Designing a nanobody against a HicB-like antitoxin protein

Our target is a HicB-like antitoxin domain-containing protein from Secundilactobacillus, and the sequence we use may be just one domain of it. The site combines a helical surface, neighboring strands rich in hydrophobic side chains, and an arginine in a loop.

Here is the target: MAQRLVYPAIFDPTVMINRVQITVPDVPGVKVMGTTNEQAAQKAAEAVGKELVKSNDELPVPSTPGELKTKPGQTVSFIVLDLDEYRK

And here is the starting nanobody: QVQLQESGGGLVQAGGSLRLSCAASGHTSSINFMGWFRQAPGKEREFVGAIIIVNGYTSYADSVKDRFTISRDNAKNTVYLEMNNLKPEDTAVYYCAASTNIAAFLASPNGYNYWGQGTQVTVSS

Modelled complex:
Amino acid sequence: MAQRLVYPAIFDPTVMINRVQITVPDVPGVKVMGTTNEQAAQKAAEAVGKELVKSNDELPVPSTPGELKTKPGQTVSFIVLDLDEYRK
Amino acid sequence: QVQLQESGGGLVQAGGSLRLSCAASGHTSSINFMGWFRQAPGKEREFVGAIIIVNGYTSYADSVKDRFTISRDNAKNTVYLEMNNLKPEDTAVYYCAASTNIAAFLASPNGYNYWGQGTQVTVSS
Repeated sequence: MAQRLVYPAIFDPTVMINRVQITVPDVPGVKVMGTTNEQAAQKAAEAVGKELVKSNDELPVPSTPGELKTKPGQTVSFIVLDLDEYRK
Repeated sequence: QVQLQESGGGLVQAGGSLRLSCAASGHTSSINFMGWFRQAPGKEREFVGAIIIVNGYTSYADSVKDRFTISRDNAKNTVYLEMNNLKPEDTAVYYCAASTNIAAFLASPNGYNYWGQGTQVTVSS
């Protein structure tokens, strides 16, 4: 049925005032900007989903939060997505 | 619309064990993570632990991380809080919470959309 995936992501509110940048280290090339954590997370989920449906191989293995390196002001959280939403 | 029902609370001696359950019903397929919070008399509600449903990742408050374990039964839409080596300071009303948010900020109460009514846990010395 639904193929929900979880990837750790770095949330950075320090790049621009009133904005949040998200990167997803396990899915290279994903960098998005939003006005709130959830709005930015939606953009990140879309970017990850679109990138991953291009692959005909195994999905990237999610890192653990402790494996991610962060700078002061950044936080690690998770992005949850349904990959089937992007296979249209 | 998600409803949460906690159960399993009660009275236990210090050093004892207790397992709480949180059964989710309604639109449970939209739940991305679930958490446990507690509130002792005269104190603010505090984070205990949480689990991301799809991958089983758990996170715990430092005060409980060696004694409490969260697990899940996906077939029953239920998560559990196994509490071991209980102490009198663990006495509180325990609340289950669930979230449909894409961003999983597990320790923040503001990240949870649905809450149960709570179950009392009392640890006697």

Nothing here is measured: the structures are predicted, and each effect on binding is a computational judgment of the modelled interface. Numbering runs sequentially along each chain, without an antibody numbering scheme.

At the start, all three of the binder's loops take part. CDR1 hydrogen-bonds to target R4, while CDR2 rests against target R4, V6, P65 and F78. In CDR3, binder residues 101 to 105 span the helix around target E38 and the strand running from target S77 to V80. Each round begins from the best design so far and is compared with it.

Round 1. We begin with A103R in CDR3, which scores far below the starting design. The binder's alanine sits against target F11 and makes a backbone hydrogen bond to target E38. With arginine there, the nanobody cannot be placed reliably, so we have no new contacts to read. A long, charged side chain probably does not fit this space, even with a glutamate nearby.

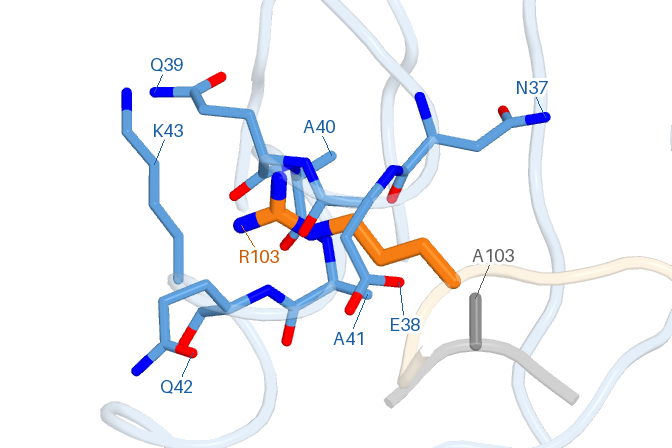
A103R is laid onto the earlier pose near target N37, E38 and A41, with the old side chain gray, the new one orange and target residues blue. Only one of the repeated predictions is pictured each time, with dashes for its possible hydrogen bonds; some don't hold up in repeat predictions, and the text doesn't count them.

Round 2. The replacement F105I, also in CDR3, scores below the starting design. The binder's phenylalanine lies against target F11, N37 and S77, whereas the isoleucine variant has no dependable predicted arrangement. Isoleucine is still hydrophobic, but it branches close to the backbone and may be the wrong shape to cover this patch.

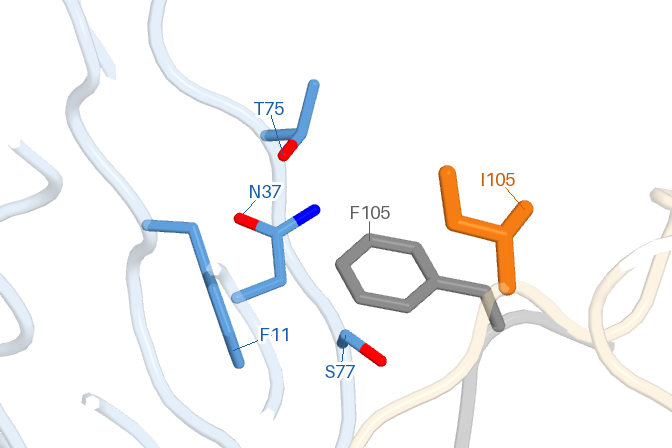
F105I is overlaid on the earlier pose beside target F11, N37, T75 and S77.

Round 3. Moving to CDR1, N32E scores below the starting design. The binder's asparagine hydrogen-bonds to target R4 and touches target V80. You might expect glutamate to pair well with that arginine, but the predicted complex becomes uncertain. Perhaps the shorter, neutral amide better suits a spot bordered by both a charge and a hydrophobic group.

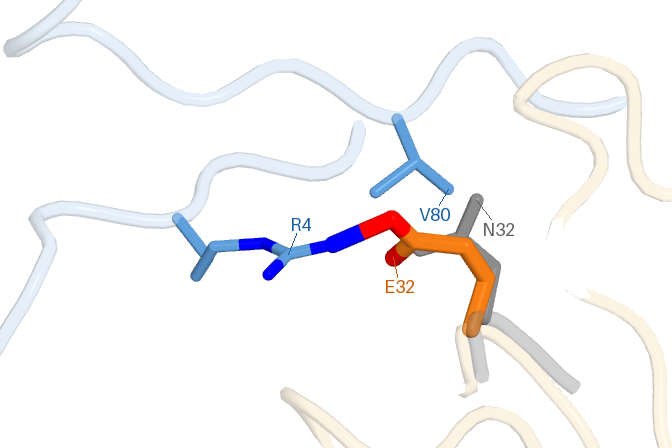
N32E is shown with target R4 and V80.

Round 4. With Y57L in CDR2, the design scores far below the starting one. The binder's tyrosine rests on target P65 and F78, and the leucine variant gives no trustworthy placement. Proline and phenylalanine are both good partners for an aromatic ring, so leucine plausibly lacks the reach and flat face that suit this surface.

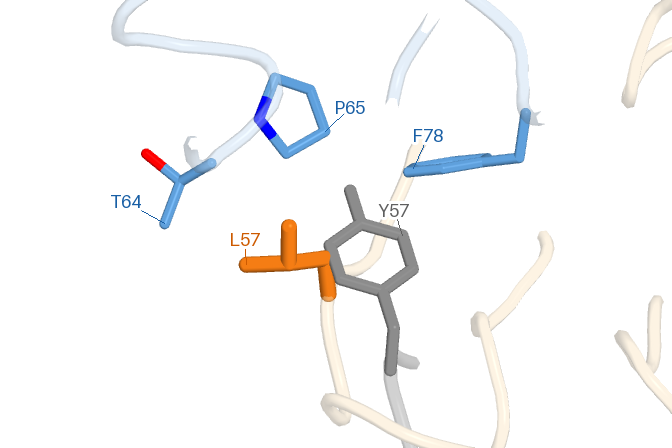
Y57L appears beside target T64, P65 and F78.

Round 5. Farther along CDR3, S108D scores above the starting design and becomes the best design so far. Neither serine nor aspartate keeps a consistent contact with the target, so the contacts do not explain the gain. We carry D108 forward.

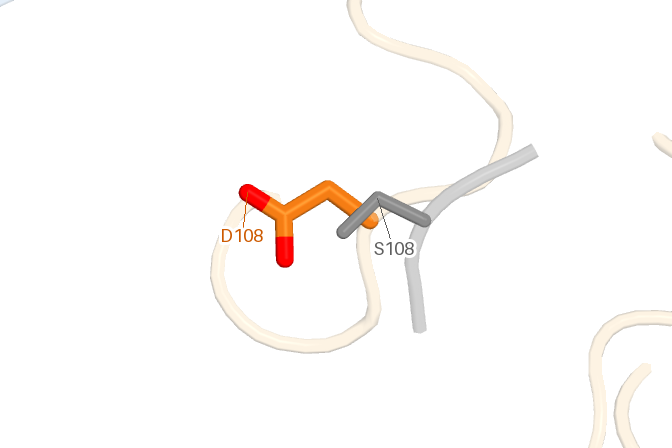
S108D is shown with no target residue close enough to draw.

Round 6. A104L scores far below the best design so far. The binder's alanine makes backbone hydrogen bonds with target S77 and F78, and leucine keeps only the bond to S77. Binder N101 and I102 also lose their contacts with target E38, and I102 leaves target I79, although binder F33 gains a contact with target V80. The added bulk appears to displace the loop as it is currently built.

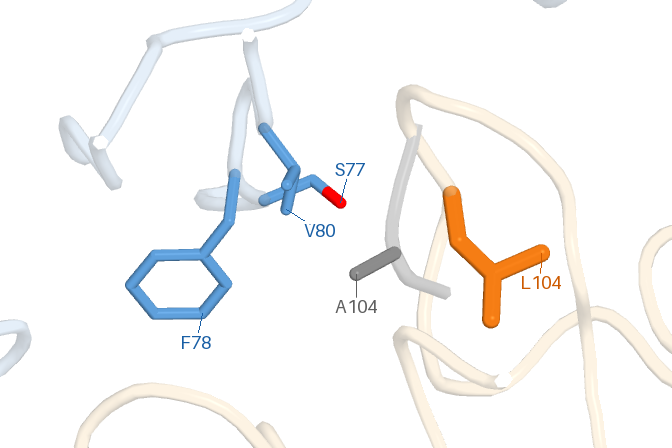
A104L is drawn with target S77, F78 and V80.

Round 7. Next comes F105L, and it scores far below the best design so far. It removes the binder's ring from target F11, N37 and S77, and no convincing complex emerges. As with isoleucine, a smaller aliphatic side chain seems a poor substitute in this version of the loop.

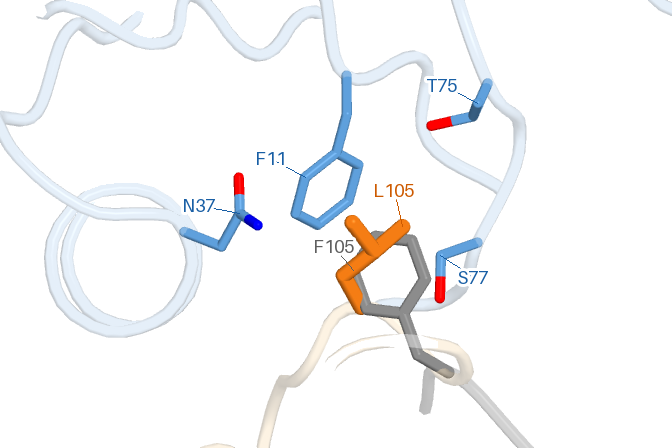
F105L is shown near target F11, N37, T75 and S77.

Round 8. Together, I31V, N32S and I102L score far below the best design so far. Beforehand, binder I31 and N32 hydrogen-bond to target R4. Binder I102 nestles among target A41, Q42, A45 and I79, with backbone hydrogen bonds to target E38 and V80. Afterward, the pose is too uncertain to interpret. These modest replacements touch both CDR1 and CDR3, and we cannot assign the loss to any one of them.

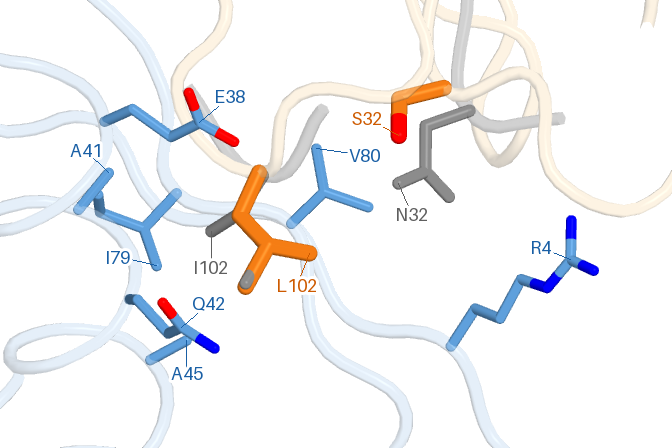
I102L and N32S are shown with target residues including R4, E38, A41, Q42 and V80.

Round 9. The combination I102V, A103G and A104L scores above the best design so far, and we keep all three. Binder V102 retains the backbone bonds to target E38 and V80, and it stays against A41 and Q42 while trading A45 and I79 for V80. Binder G103 gives up target F11 but still bonds to E38. Binder L104 now preserves the backbone bonds to target S77 and F78 and lays its side chain on F78 and V80. Elsewhere, binder S29 loses target R4, and binder N55 loses target V6. Recall that A104L alone fares badly in round 6. Its smaller neighbors may give the loop room or flexibility to seat the leucine, though we cannot separate their contributions.

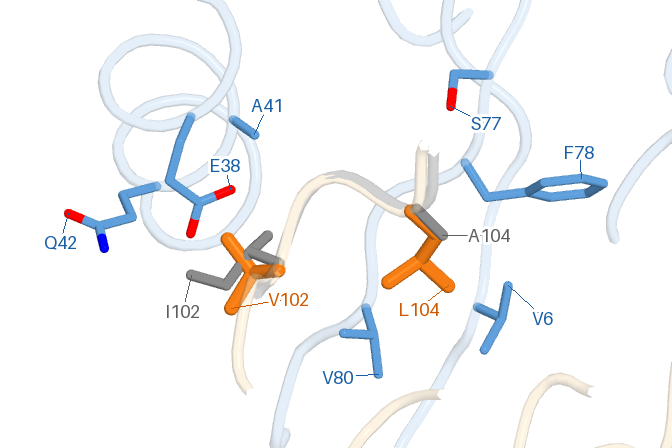
I102V and A104L appear with target residues including E38, A41, Q42, S77, F78 and V80.

Round 10. G103M scores far below the new best design. The binder's methionine reaches target F11 and A41, and CDR1 picks up contacts. However, binder positions 102 and 103 lose their backbone bonds to target E38, binder N101 leaves E38, and binder L104 stops resting on target F78. Taken with the arginine result, this suggests that a long side chain at 103 pushes the loop out of place.

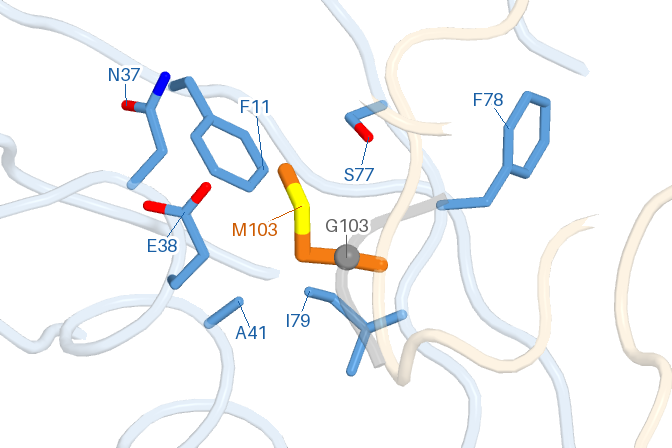
G103M is shown among target residues including F11, E38, A41 and F78.

Round 11. With V102P, G103A and D108S, the design scores far below the best so far. Binder P102 touches target Q42 and A45 and keeps the backbone bond with V80, while binder A103 meets target A41 and I79. Neither bonds to target E38, and binder L104 loses its packing against target F78 and V80. Proline has no backbone NH to donate and stiffens the loop, which may matter, but the accompanying reversions could also contribute.

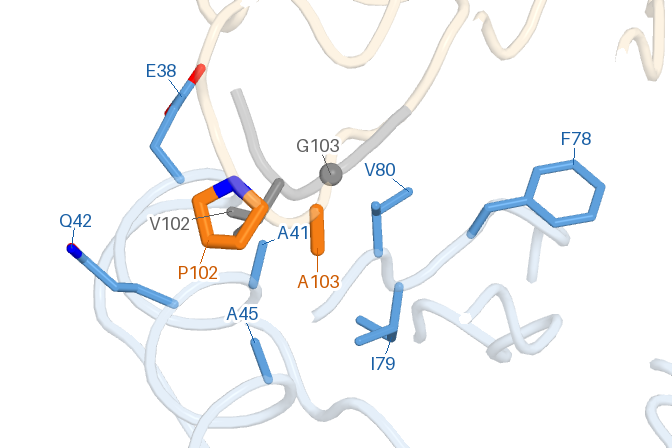
V102P and G103A are drawn with target residues including E38, A41, Q42, A45, I79 and V80.

Round 12. N101V scores far below the best design so far. The binder's asparagine lies against target E38, whereas valine only grazes it. Binder V102 and G103 lose their backbone bonds to that glutamate too, and new CDR2 contacts do not compensate. A branched, nonpolar side chain is probably a poor neighbor for this acidic residue.

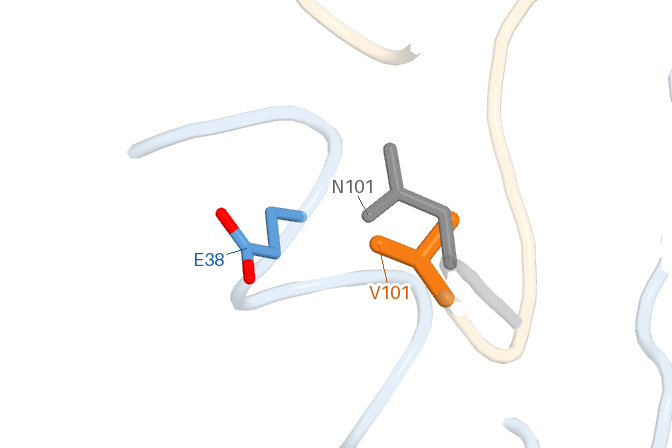
N101V is shown beside target E38.

Round 13. The replacement L104F scores far below the best design so far. The binder's phenylalanine keeps the backbone bond to target S77, but loses leucine's bond with F78 and its packing on F78 and V80. The neighboring backbone bonds to target E38 also disappear, though some contacts form elsewhere. The ring seems too bulky or rigid to lie along the strand.

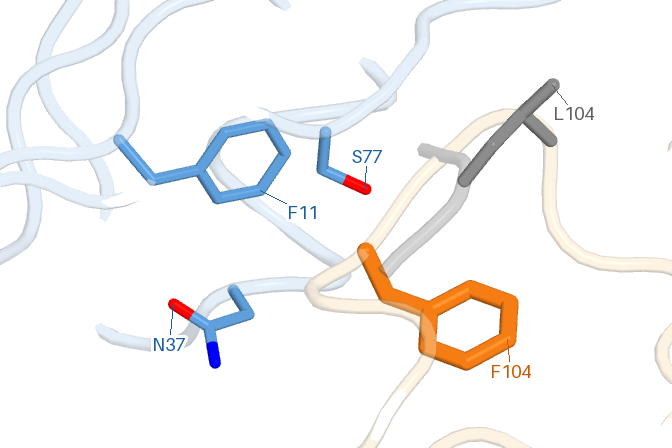
L104F is shown near target F11, N37 and S77, with the old binder laid onto the new pose.

Round 14. We return to F105L, which now scores above the best design so far and is carried forward. The binder's leucine still touches target F11 and N37, and it exchanges S77 for T75. Binder F33, N55 and Y57 gain contacts with target V80, V6 and P65, respectively. Binder V102 stops packing against target V80, and both V102 and G103 lose their backbone bonds to target E38, so those bonds are evidently dispensable here. The only sequence differences from round 7 are at binder positions 102 to 104. That rebuilt stretch presumably lets leucine settle differently.

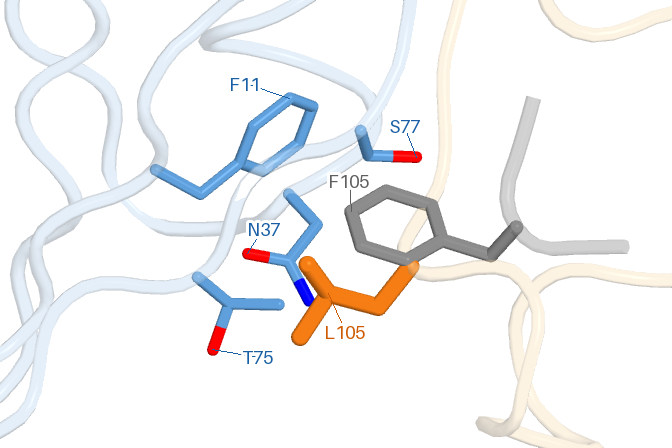
F105L appears with target F11, N37, T75 and S77.

Round 15. L105A scores far below this updated design. Where the binder's leucine covers target F11, N37 and T75, alanine only brushes F11, N37 and S77. Binder L106 also loses target F78, which binder F33 now touches, and binder N55 loses target V6. A methyl group is probably too small to fill the patch.

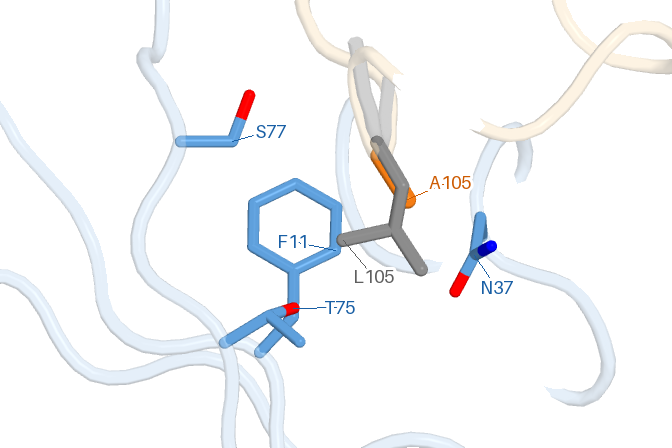
L105A is drawn beside target F11, N37, T75 and S77.

Round 16. N101K scores about level with the best design so far, so asparagine stays. The binder's lysine maintains the contact with target E38 and adds a salt bridge. The cost of desolvating the charges and restraining a flexible side chain may cancel that attraction. Set beside valine, it suggests that this position prefers a polar residue.

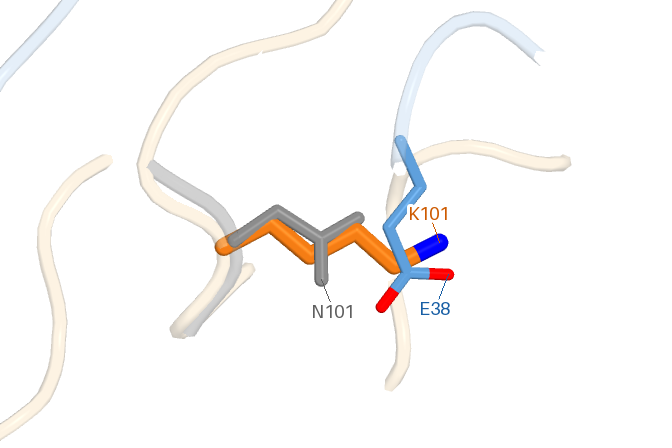
N101K is shown next to target E38.

Round 17. With L105Y, the design scores far below the best so far. The binder's tyrosine keeps the contact with target T75 but loses F11 and N37. Since phenylalanine can reach both in an otherwise identical binder, the added hydroxyl may be hard to accommodate, through either its size or its polarity.

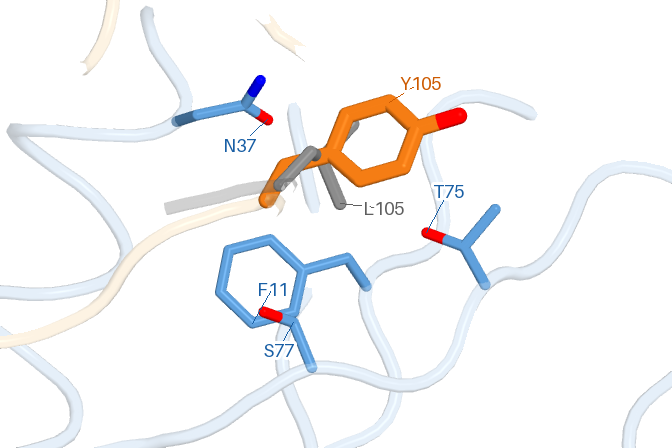
L105Y appears near target F11, N37, T75 and S77.

The overall best is the design from round 14, carrying I102V, A103G, A104L, F105L and S108D. It scores far above the starting nanobody, and its interface is predicted with confidence.

Here is its sequence: QVQLQESGGGLVQAGGSLRLSCAASGHTSSINFMGWFRQAPGKEREFVGAIIIVNGYTSYADSVKDRFTISRDNAKNTVYLEMNNLKPEDTAVYYCAASTNVGLLLADPNGYNYWGQGTQVTVSS

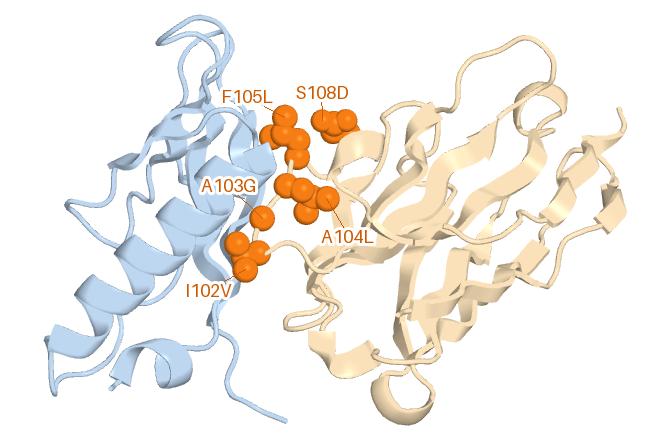
The whole final complex shows the target in pale blue and the binder in pale orange, with side chains that differ from the start as orange spheres.

So what does this target want from a binder? The predictions favor a CDR3 that fits closely between helix and strand. Binder V102 rests on target A41, Q42 and A45 and pairs its backbone with target V80, while binder L104 makes a backbone bond to target S77. Between them, the predictions favor a tiny residue, with valine, glycine and leucine succeeding as a set. With that set in place, leucine is the best residue tried at binder 105, against target F11, N37 and T75, and binder L106 covers target F78. Binder 101 accepts asparagine or lysine beside target E38, and aspartate is favored at binder 108 for reasons the contacts do not reveal.

In the other loops, the predictions favor keeping binder N32 against target R4 and V80, and the aromatic binder Y57 against target P65 and F78. Binder F33, I52 and V54 add hydrophobic contacts, though they are never varied here. The replacements to avoid in the binder are glutamate at 32, leucine at 57, valine at 101, long side chains at 103, phenylalanine at 104, and alanine or tyrosine at 105. Above all, avoid judging a CDR3 replacement apart from its neighbors: the leucines at 104 and 105 each score poorly in the earlier loop, yet both belong to the design the predictions favor most.